Mutating a nanobody against a DUF5629 domain-containing protein

The nanobody covers a mixed surface on this DUF5629 domain-containing protein: part of a helix, some strand residues and the neighbouring loops, where aromatic and other hydrophobic side chains lie among acidic ones. All structures here come from a model, and every effect on binding is a prediction drawn from them, with nothing measured.

Target sequence: MNFMTTIPTTLLAALEATTMLEIDGLHAWDFSLGEELNVECMDGRERKVWRFTTAQIDAATFDESLQSWVINDGNADHRIICCLDAFTPSDEDDSAQD

Starting nanobody: QVQLVESGGGSVQAGGSLRLSCAASGSISSINAMAWFRQAPGKGREGVAVIGSSTYYADAVKGRFTISQDNAKNTLYLQMNSLKPEDTAMYYCAAQVRTYYGSSRRYFKNTFYWGQGTQVTVSS

Structure prediction before any mutation:
């Protein structure tokens, strides 16, 4: 069963579907979407925080070569991977067995 | 509020297996996803496996570890096979509760709950 068949067409849709994301190489699942996207994680002992407006989310583009979203916070580009696994009708037979 | 209690940790020789368990209580119907994280001495806490609508594994454990839940989602498991000394760490159970708000239900906040951890030690 091929479960990784589509990438959501917008970053907003991907954020609604993902339980964890990777931002600038760091894994974060402490994130929220309101008037802004707020992402937090710990990098060792340092708390990292990112904030993006809805307009910035809407402007994000998917980089096919790196399989990641590029979003600009007004100062710099950031790379986001939405850590979606394949959606499968049967959960234990999935690619986790690879 | 969600409370998480890990068990099943211990010492094992390289190549061995262990099964971790995490008992969830409280508002468990609100849980969106569960995960195992680990932290080795002097290192940051890293994700090991996540289970939600599907599963995700860190590259270092792929093919060796299996995350699963019971039908009622009261208990999270991590089956760890082919253990290596580098798997030595404190293993933490985590739960992500997602709350939607706003009229369109597009807005959400994630809240996280953590267990106290269970030690896994793999000797060579």

Residues are numbered sequentially along each chain, without an antibody numbering scheme. CDR1, CDR2 and CDR3 are the binder's variable loops. Each step mutates the parent, meaning the best design so far, and is ranked against it.

1. Q: What happens with lysine in place of Arg106 and glutamate in place of Tyr107, both in the binder's CDR3? A: The design ranks about the same. Arg106 packs against Leu12 and forms a salt bridge with Glu16 on the target's helix, whereas lysine only grazes them. Glutamate keeps the tyrosine's contact with target Gly34 but not with Leu33, and binder Asn110 stops packing against target Phe31. These contacts seem dispensable here. The parent stays.

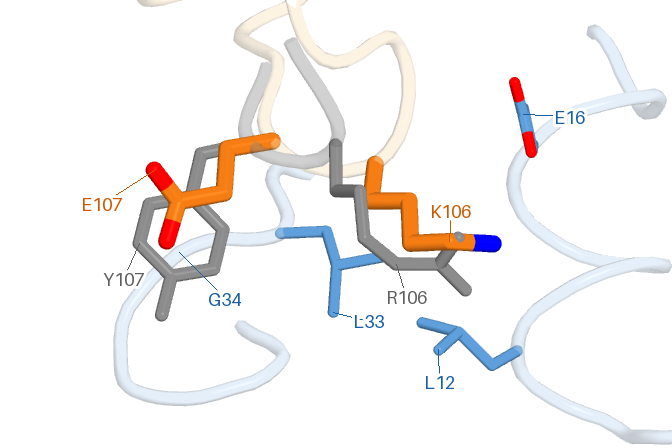
Lysine in place of Arg106 and glutamate in place of Tyr107 near target Leu12, Glu16, Leu33 and Gly34, with old side chains gray, new ones orange and target residues blue. Here and below, any dashes link polar atoms that lie close in one sampled model; some don't hold up in repeat predictions, and the text doesn't count them.

2. Q: What about leucine in place of Tyr107 on its own? A: The ranking is essentially unchanged, so the parent remains. Like glutamate, leucine touches target Gly34 and loses Leu33. With aromatic, acidic and aliphatic residues all tolerated, this position appears to ask little of its side chain.

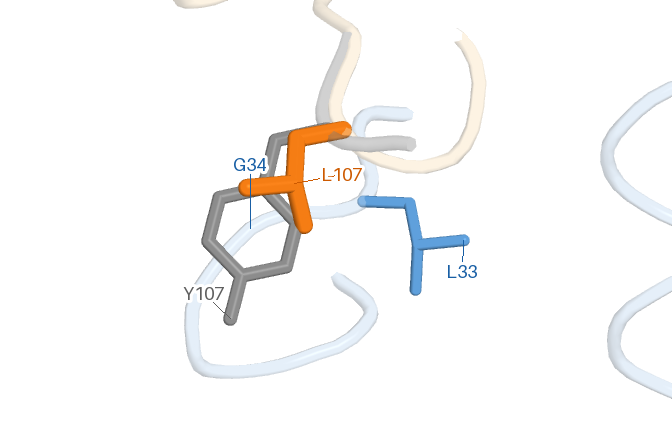
Leucine in place of Tyr107, beside target Leu33 and Gly34.

3. Q: How does the binder fare with lysine in place of Tyr56 in CDR2 and asparagine in place of Arg98 in CDR3? A: It ranks lower and is dropped. In the parent, Tyr56 packs against target Met20, Cys83 and Asp85 and hydrogen-bonds to His27, while Arg98 bonds to the backbone of target Glu16 and Thr18. Lysine lacks the ring and asparagine the reach, but the variant has no reliable placement, and either mutation could be responsible.

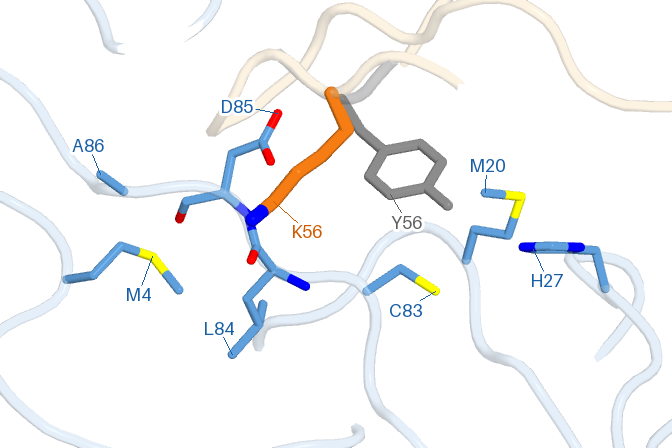
Lysine in place of Tyr56, overlaid on the parent near target Met20, His27, Cys83 and Asp85.

4. Q: What comes of serine in place of Ala94, at the base of CDR3? A: The two designs rank about level. Alanine has no steady target contact, while serine touches and hydrogen-bonds to target Trp29; elsewhere, binder Tyr107 loses target Leu33. The new bond may only repay the cost of taking a hydroxyl out of water. Alanine stays.

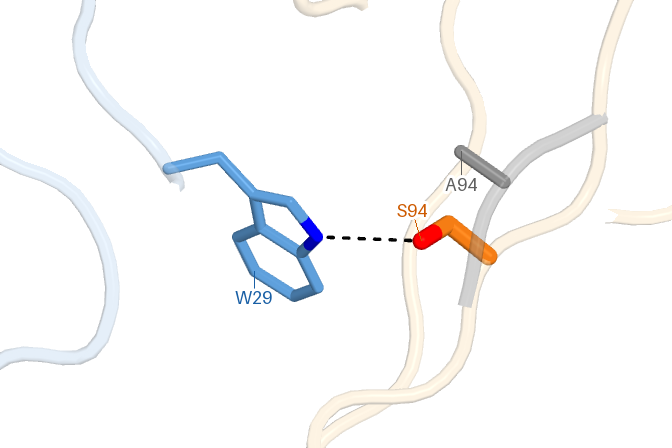
Serine in place of Ala94, next to target Trp29.

5. Q: What does asparagine in place of Phe112, late in CDR3, do? A: It ranks far higher and becomes the parent. Phenylalanine packs against target Trp29 and Asp30; asparagine keeps only Trp29, and the binder shifts. Binder Tyr56 now packs against target His27 and binder Arg106 bonds to the backbone of target Gly34, though binder Tyr107 loses target Leu33. A small polar group plausibly suits the acidic neighbour better than a bulky ring and lets the interface settle.

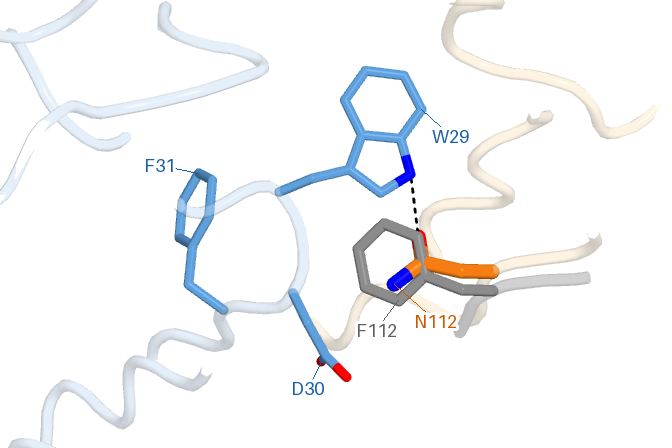
Asparagine in place of Phe112, with target Trp29, Asp30 and Phe31.

6. Q: What follows from lysine in place of Gln96 in CDR3? A: This variant ranks lower, and the parent is kept. Glutamine packs against target Trp29 and bonds to the backbones of target Thr19 and Trp29. Lysine packs against both but bonds only to Trp29. Binder Phe37, Asn112 and Trp114 gain contacts, while binder Lys109 loses target Ser32. The missing bond or a partly buried charge may outweigh the gains.

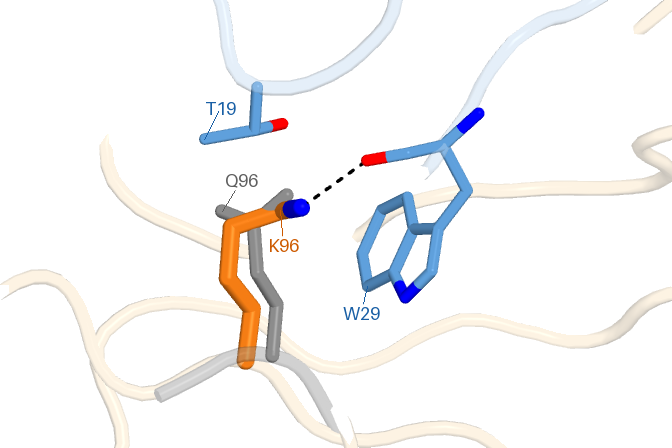
Lysine in place of Gln96, near target Thr19 and Trp29.

7. Q: How do glycine in place of Arg98 and histidine in place of Asn112 perform in CDR3? A: Together they rank far lower and are discarded. Glycine has no side chain to reach the backbone of target Glu16 and Thr18, and histidine puts a ring back beside target Trp29. The model cannot position this binder with confidence, so both explanations remain guesses.

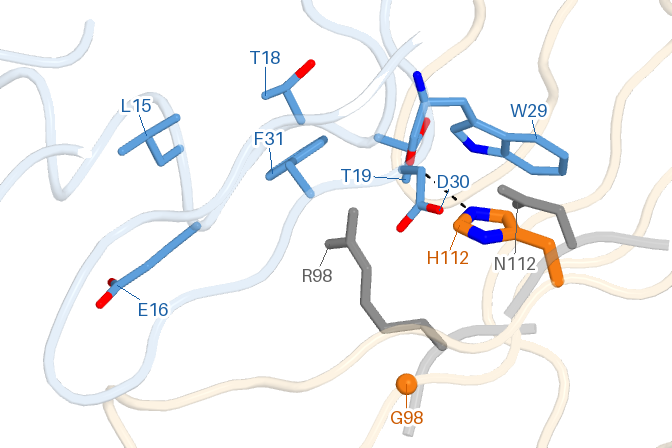
Glycine in place of Arg98 and histidine in place of Asn112, with target Glu16, Thr18, Trp29 and Asp30.

8. Q: What about threonine in place of Ile28 in CDR1, with phenylalanine in place of Asn112? A: The pair ranks far lower, leaving the parent as it is. Neither residue at binder position 28 contacts the target steadily. Phenylalanine still touches target Trp29, but the binder shifts, and its Val50, Gln96 and Arg106 lose contacts with target Met20, Trp29 and Gly34, respectively. Since this reverses step 5, the ring is the likelier cause, although threonine may contribute.

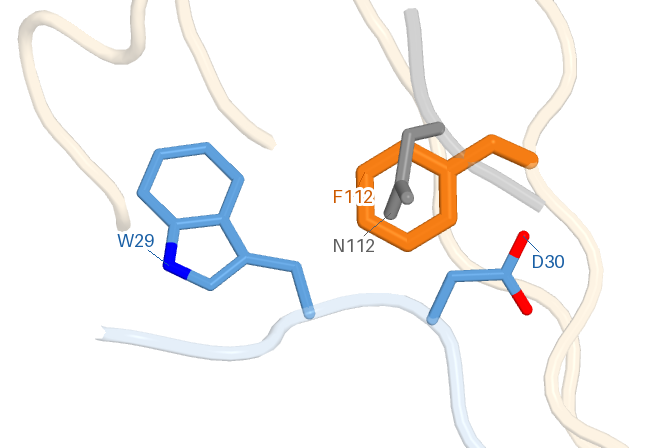
Phenylalanine in place of Asn112, beside target Trp29 and Asp30.

9. Q: Where does the design land with histidine in place of Tyr56 and valine in place of Arg98? A: It ranks far below the parent, which stays. Histidine is shorter than the tyrosine that spans target Met20, His27 and Cys83, and valine's side chain cannot replace arginine's bonds to the target backbone. No dependable arrangement emerges to separate the two effects.

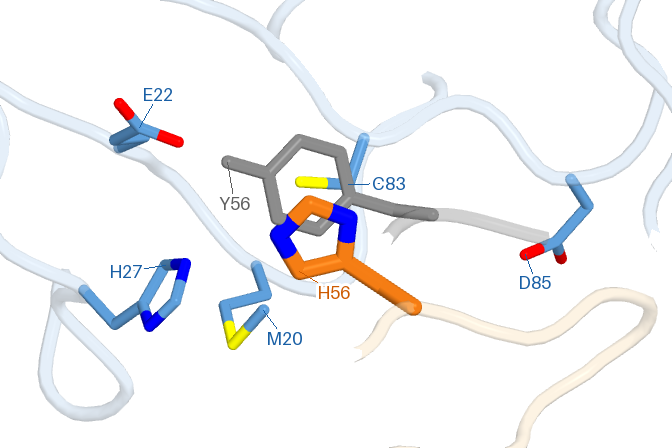
Histidine in place of Tyr56, among target Met20, His27, Cys83 and Asp85.

10. Q: What results from leucine in place of Gln96 and isoleucine in place of Phe108, both in CDR3? A: The variant ranks far lower and is set aside. Leucine lacks the amide that bonds to the backbone of target Thr19 and Trp29. Phe108 lies along target Phe31, Ser32 and Leu33, pairing backbones with Leu33, and branched isoleucine may cover that strand poorly. The new contacts are too uncertain to test either idea.

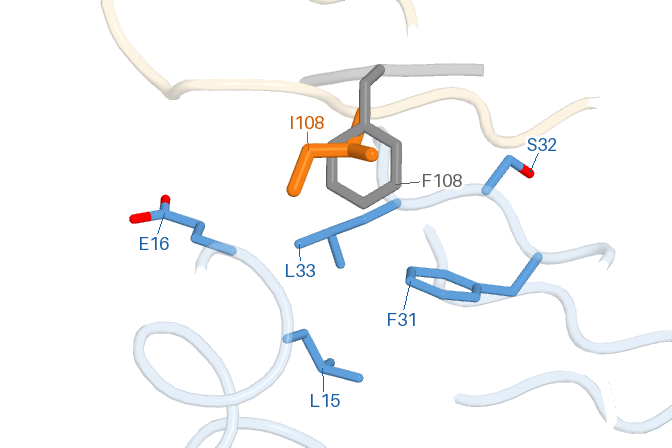
Isoleucine in place of Phe108, near target Leu15, Phe31, Ser32 and Leu33.

11. Q: What is the effect of aspartate in place of Asn32 in CDR1 and leucine in place of Arg98? A: A far lower ranking results, and neither mutation is kept. Binder Asn32 only brushes target Thr19, whereas Arg98 makes backbone bonds that leucine's side chain cannot. Extra negative charge might also suit this acidic target badly. The binder's position is unresolved, so the cause is too.

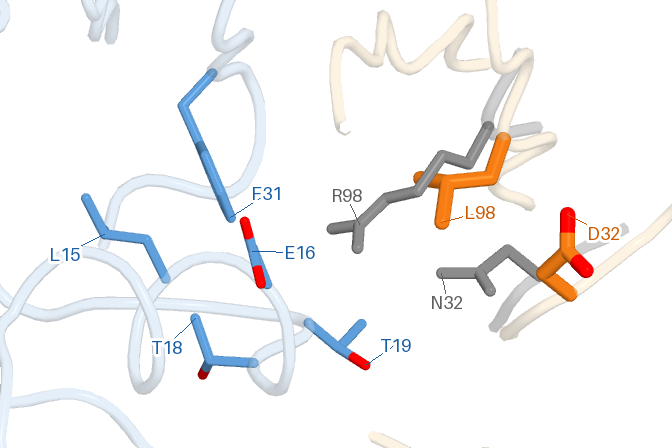
Aspartate in place of Asn32 and leucine in place of Arg98, with target Glu16, Thr18 and Thr19.

12. Q: And methionine in place of Ser53 in CDR2, with glutamine in place of Arg98? A: This also ranks far lower, without a trustworthy placement, and the parent stands. Binder Ser53 hardly meets target Leu84. Glutamine can donate hydrogen bonds but is shorter than arginine and uncharged. Every variant lacking Arg98 has fallen, which suggests that it matters, though each carries a second mutation.

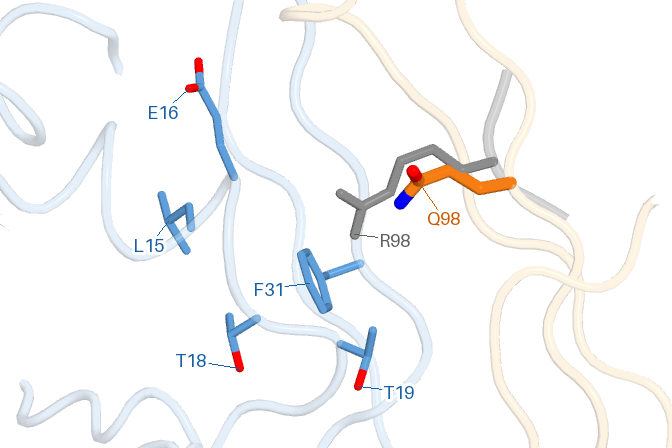
Glutamine in place of Arg98, near target Glu16, Thr18 and Thr19.

13. Q: What happens with arginine in place of Tyr56 and methionine in place of Gln96? A: The design ranks lower and is not carried forward. Arginine trades the tyrosine's contacts with target Met20, His27 and Cys83 for a salt bridge to target Asp85. Methionine packs against target Thr19 and Trp29 without glutamine's hydrogen bonds. The binder shifts, its Ala33 meeting target Phe87 and its Asn110 losing a bond to target Phe31. The salt bridge apparently cannot cover the combined losses.

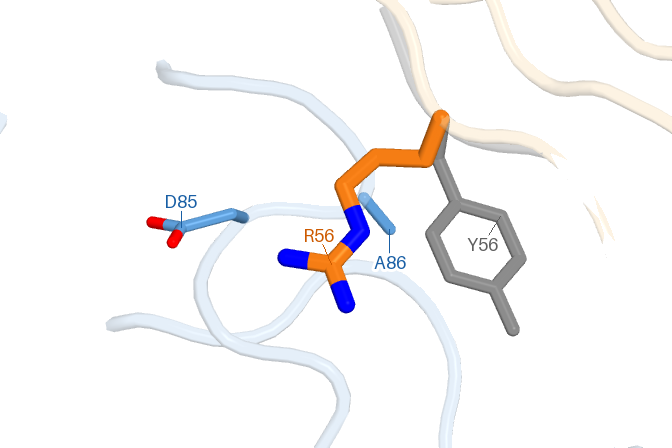
Arginine in place of Tyr56, with the two binders overlaid beside target Asp85 and Ala86.

14. Q: How does isoleucine in place of Arg105 in CDR3 fare? A: It ranks lower, so arginine stays. Arg105 only skims target Glu16, and isoleucine has no steady contact. Binder Tyr56 stops packing against target His27, while framework residues Phe37 and Trp114 gain contacts. These changes do not clearly explain the drop; weaker predicted attraction to the acidic target is one possibility.

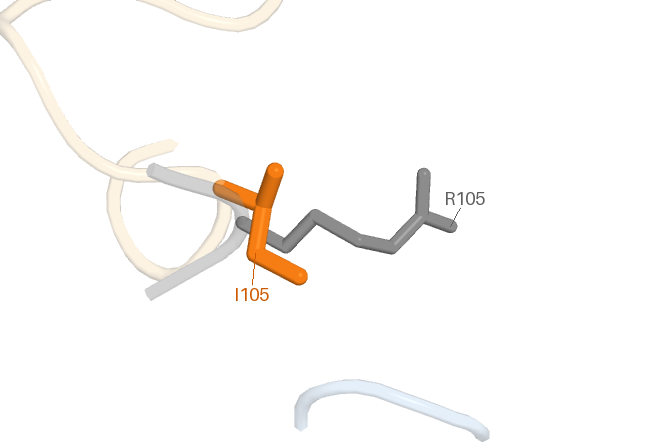
Isoleucine in place of Arg105, with no target residue near enough to draw.

15. Q: What about valine in place of Ala33 in CDR1 and methionine in place of Arg106? A: The parent ranks higher than this variant and is retained. Valine touches target Thr19 and Trp29 just as alanine does. Methionine keeps target Leu12 but loses arginine's packing against Leu33 and its bond to the Gly34 backbone, and the binder shifts. Either those losses or valine's added bulk could account for the result.

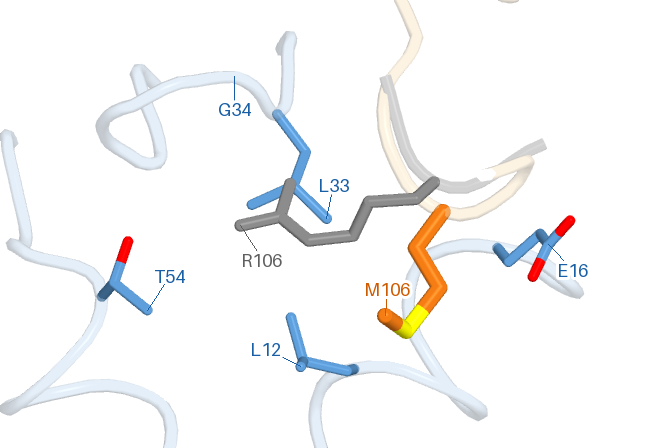
Methionine in place of Arg106, with target Leu12, Leu33, Gly34 and Thr54.

16. Q: What comes of lysine in place of Gln96 together with tyrosine in place of Phe108? A: The pair ranks higher and becomes the parent. Tyrosine keeps phenylalanine's contacts along target Phe31 to Leu33, and also packs against target Leu15 and hydrogen-bonds to its backbone. Lysine behaves as in step 6: binder Phe37 meets target Met20, binder Trp114 meets target Trp29, and binder Asn112 bonds to target Asp30. Binder Tyr56 and Lys109 each lose some packing. Because lysine alone ranks lower, the gain points to the tyrosine, at least alongside lysine, probably because its hydroxyl links strand and helix contacts.

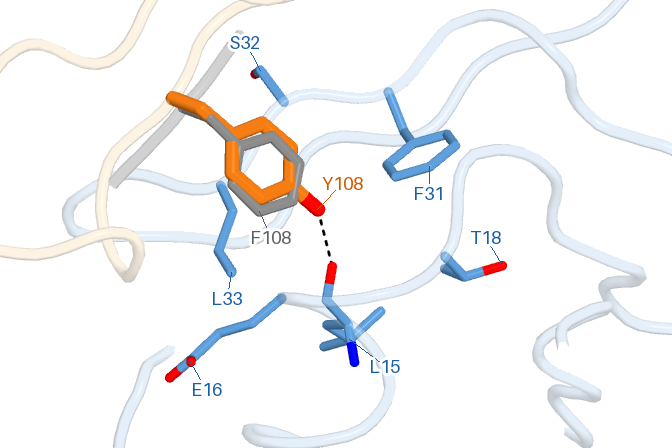
Tyrosine in place of Phe108, with the two binders overlaid near target Leu15, Phe31, Ser32 and Leu33.

17. Q: What does asparagine in place of Tyr108 do? A: It ranks far lower, and tyrosine is kept. The backbone pairing with target Leu33 survives, but the packing against target Leu15, Phe31, Ser32 and Leu33 disappears, along with the bond to Leu15. This single mutation suggests that backbone pairing is not enough without a large side chain over it.

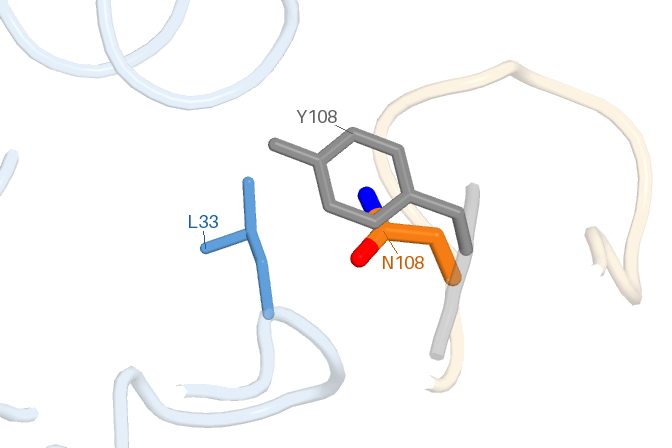
Asparagine in place of Tyr108, with the two binders overlaid beside target Leu33.

The best design overall comes from step 16 and carries Lys96, Tyr108 and Asn112. It ranks far higher than the starting nanobody, and its predicted interface is moderately confident.

Final nanobody: QVQLVESGGGSVQAGGSLRLSCAASGSISSINAMAWFRQAPGKGREGVAVIGSSTYYADAVKGRFTISQDNAKNTLYLQMNSLKPEDTAMYYCAAKVRTYYGSSRRYYKNTNYWGQGTQVTVSS

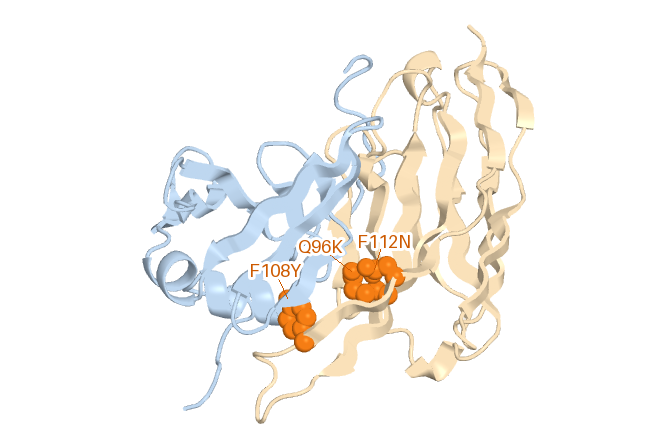
The final complex, with the target pale blue, the binder pale orange and the side chains that differ from the start as orange spheres.

What does this target want from a binder? The predictions favor tyrosine at binder position 108, covering the target strand and bonding to Leu15, and small, polar asparagine at 112, beside target Trp29 and Asp30. They favor a hydrogen-bond donor at 96, with lysine coming out ahead only alongside Tyr108. Keeping binder Arg98 against the backbone of target Glu16 and Thr18, and binder Tyr56 against target Met20, His27 and Cys83, also looks wise, although neither is mutated alone. Position 107 appears tolerant. The predictions argue against a ring at 112, a small side chain at 108, and hydrophobic replacements for the CDR3 arginines.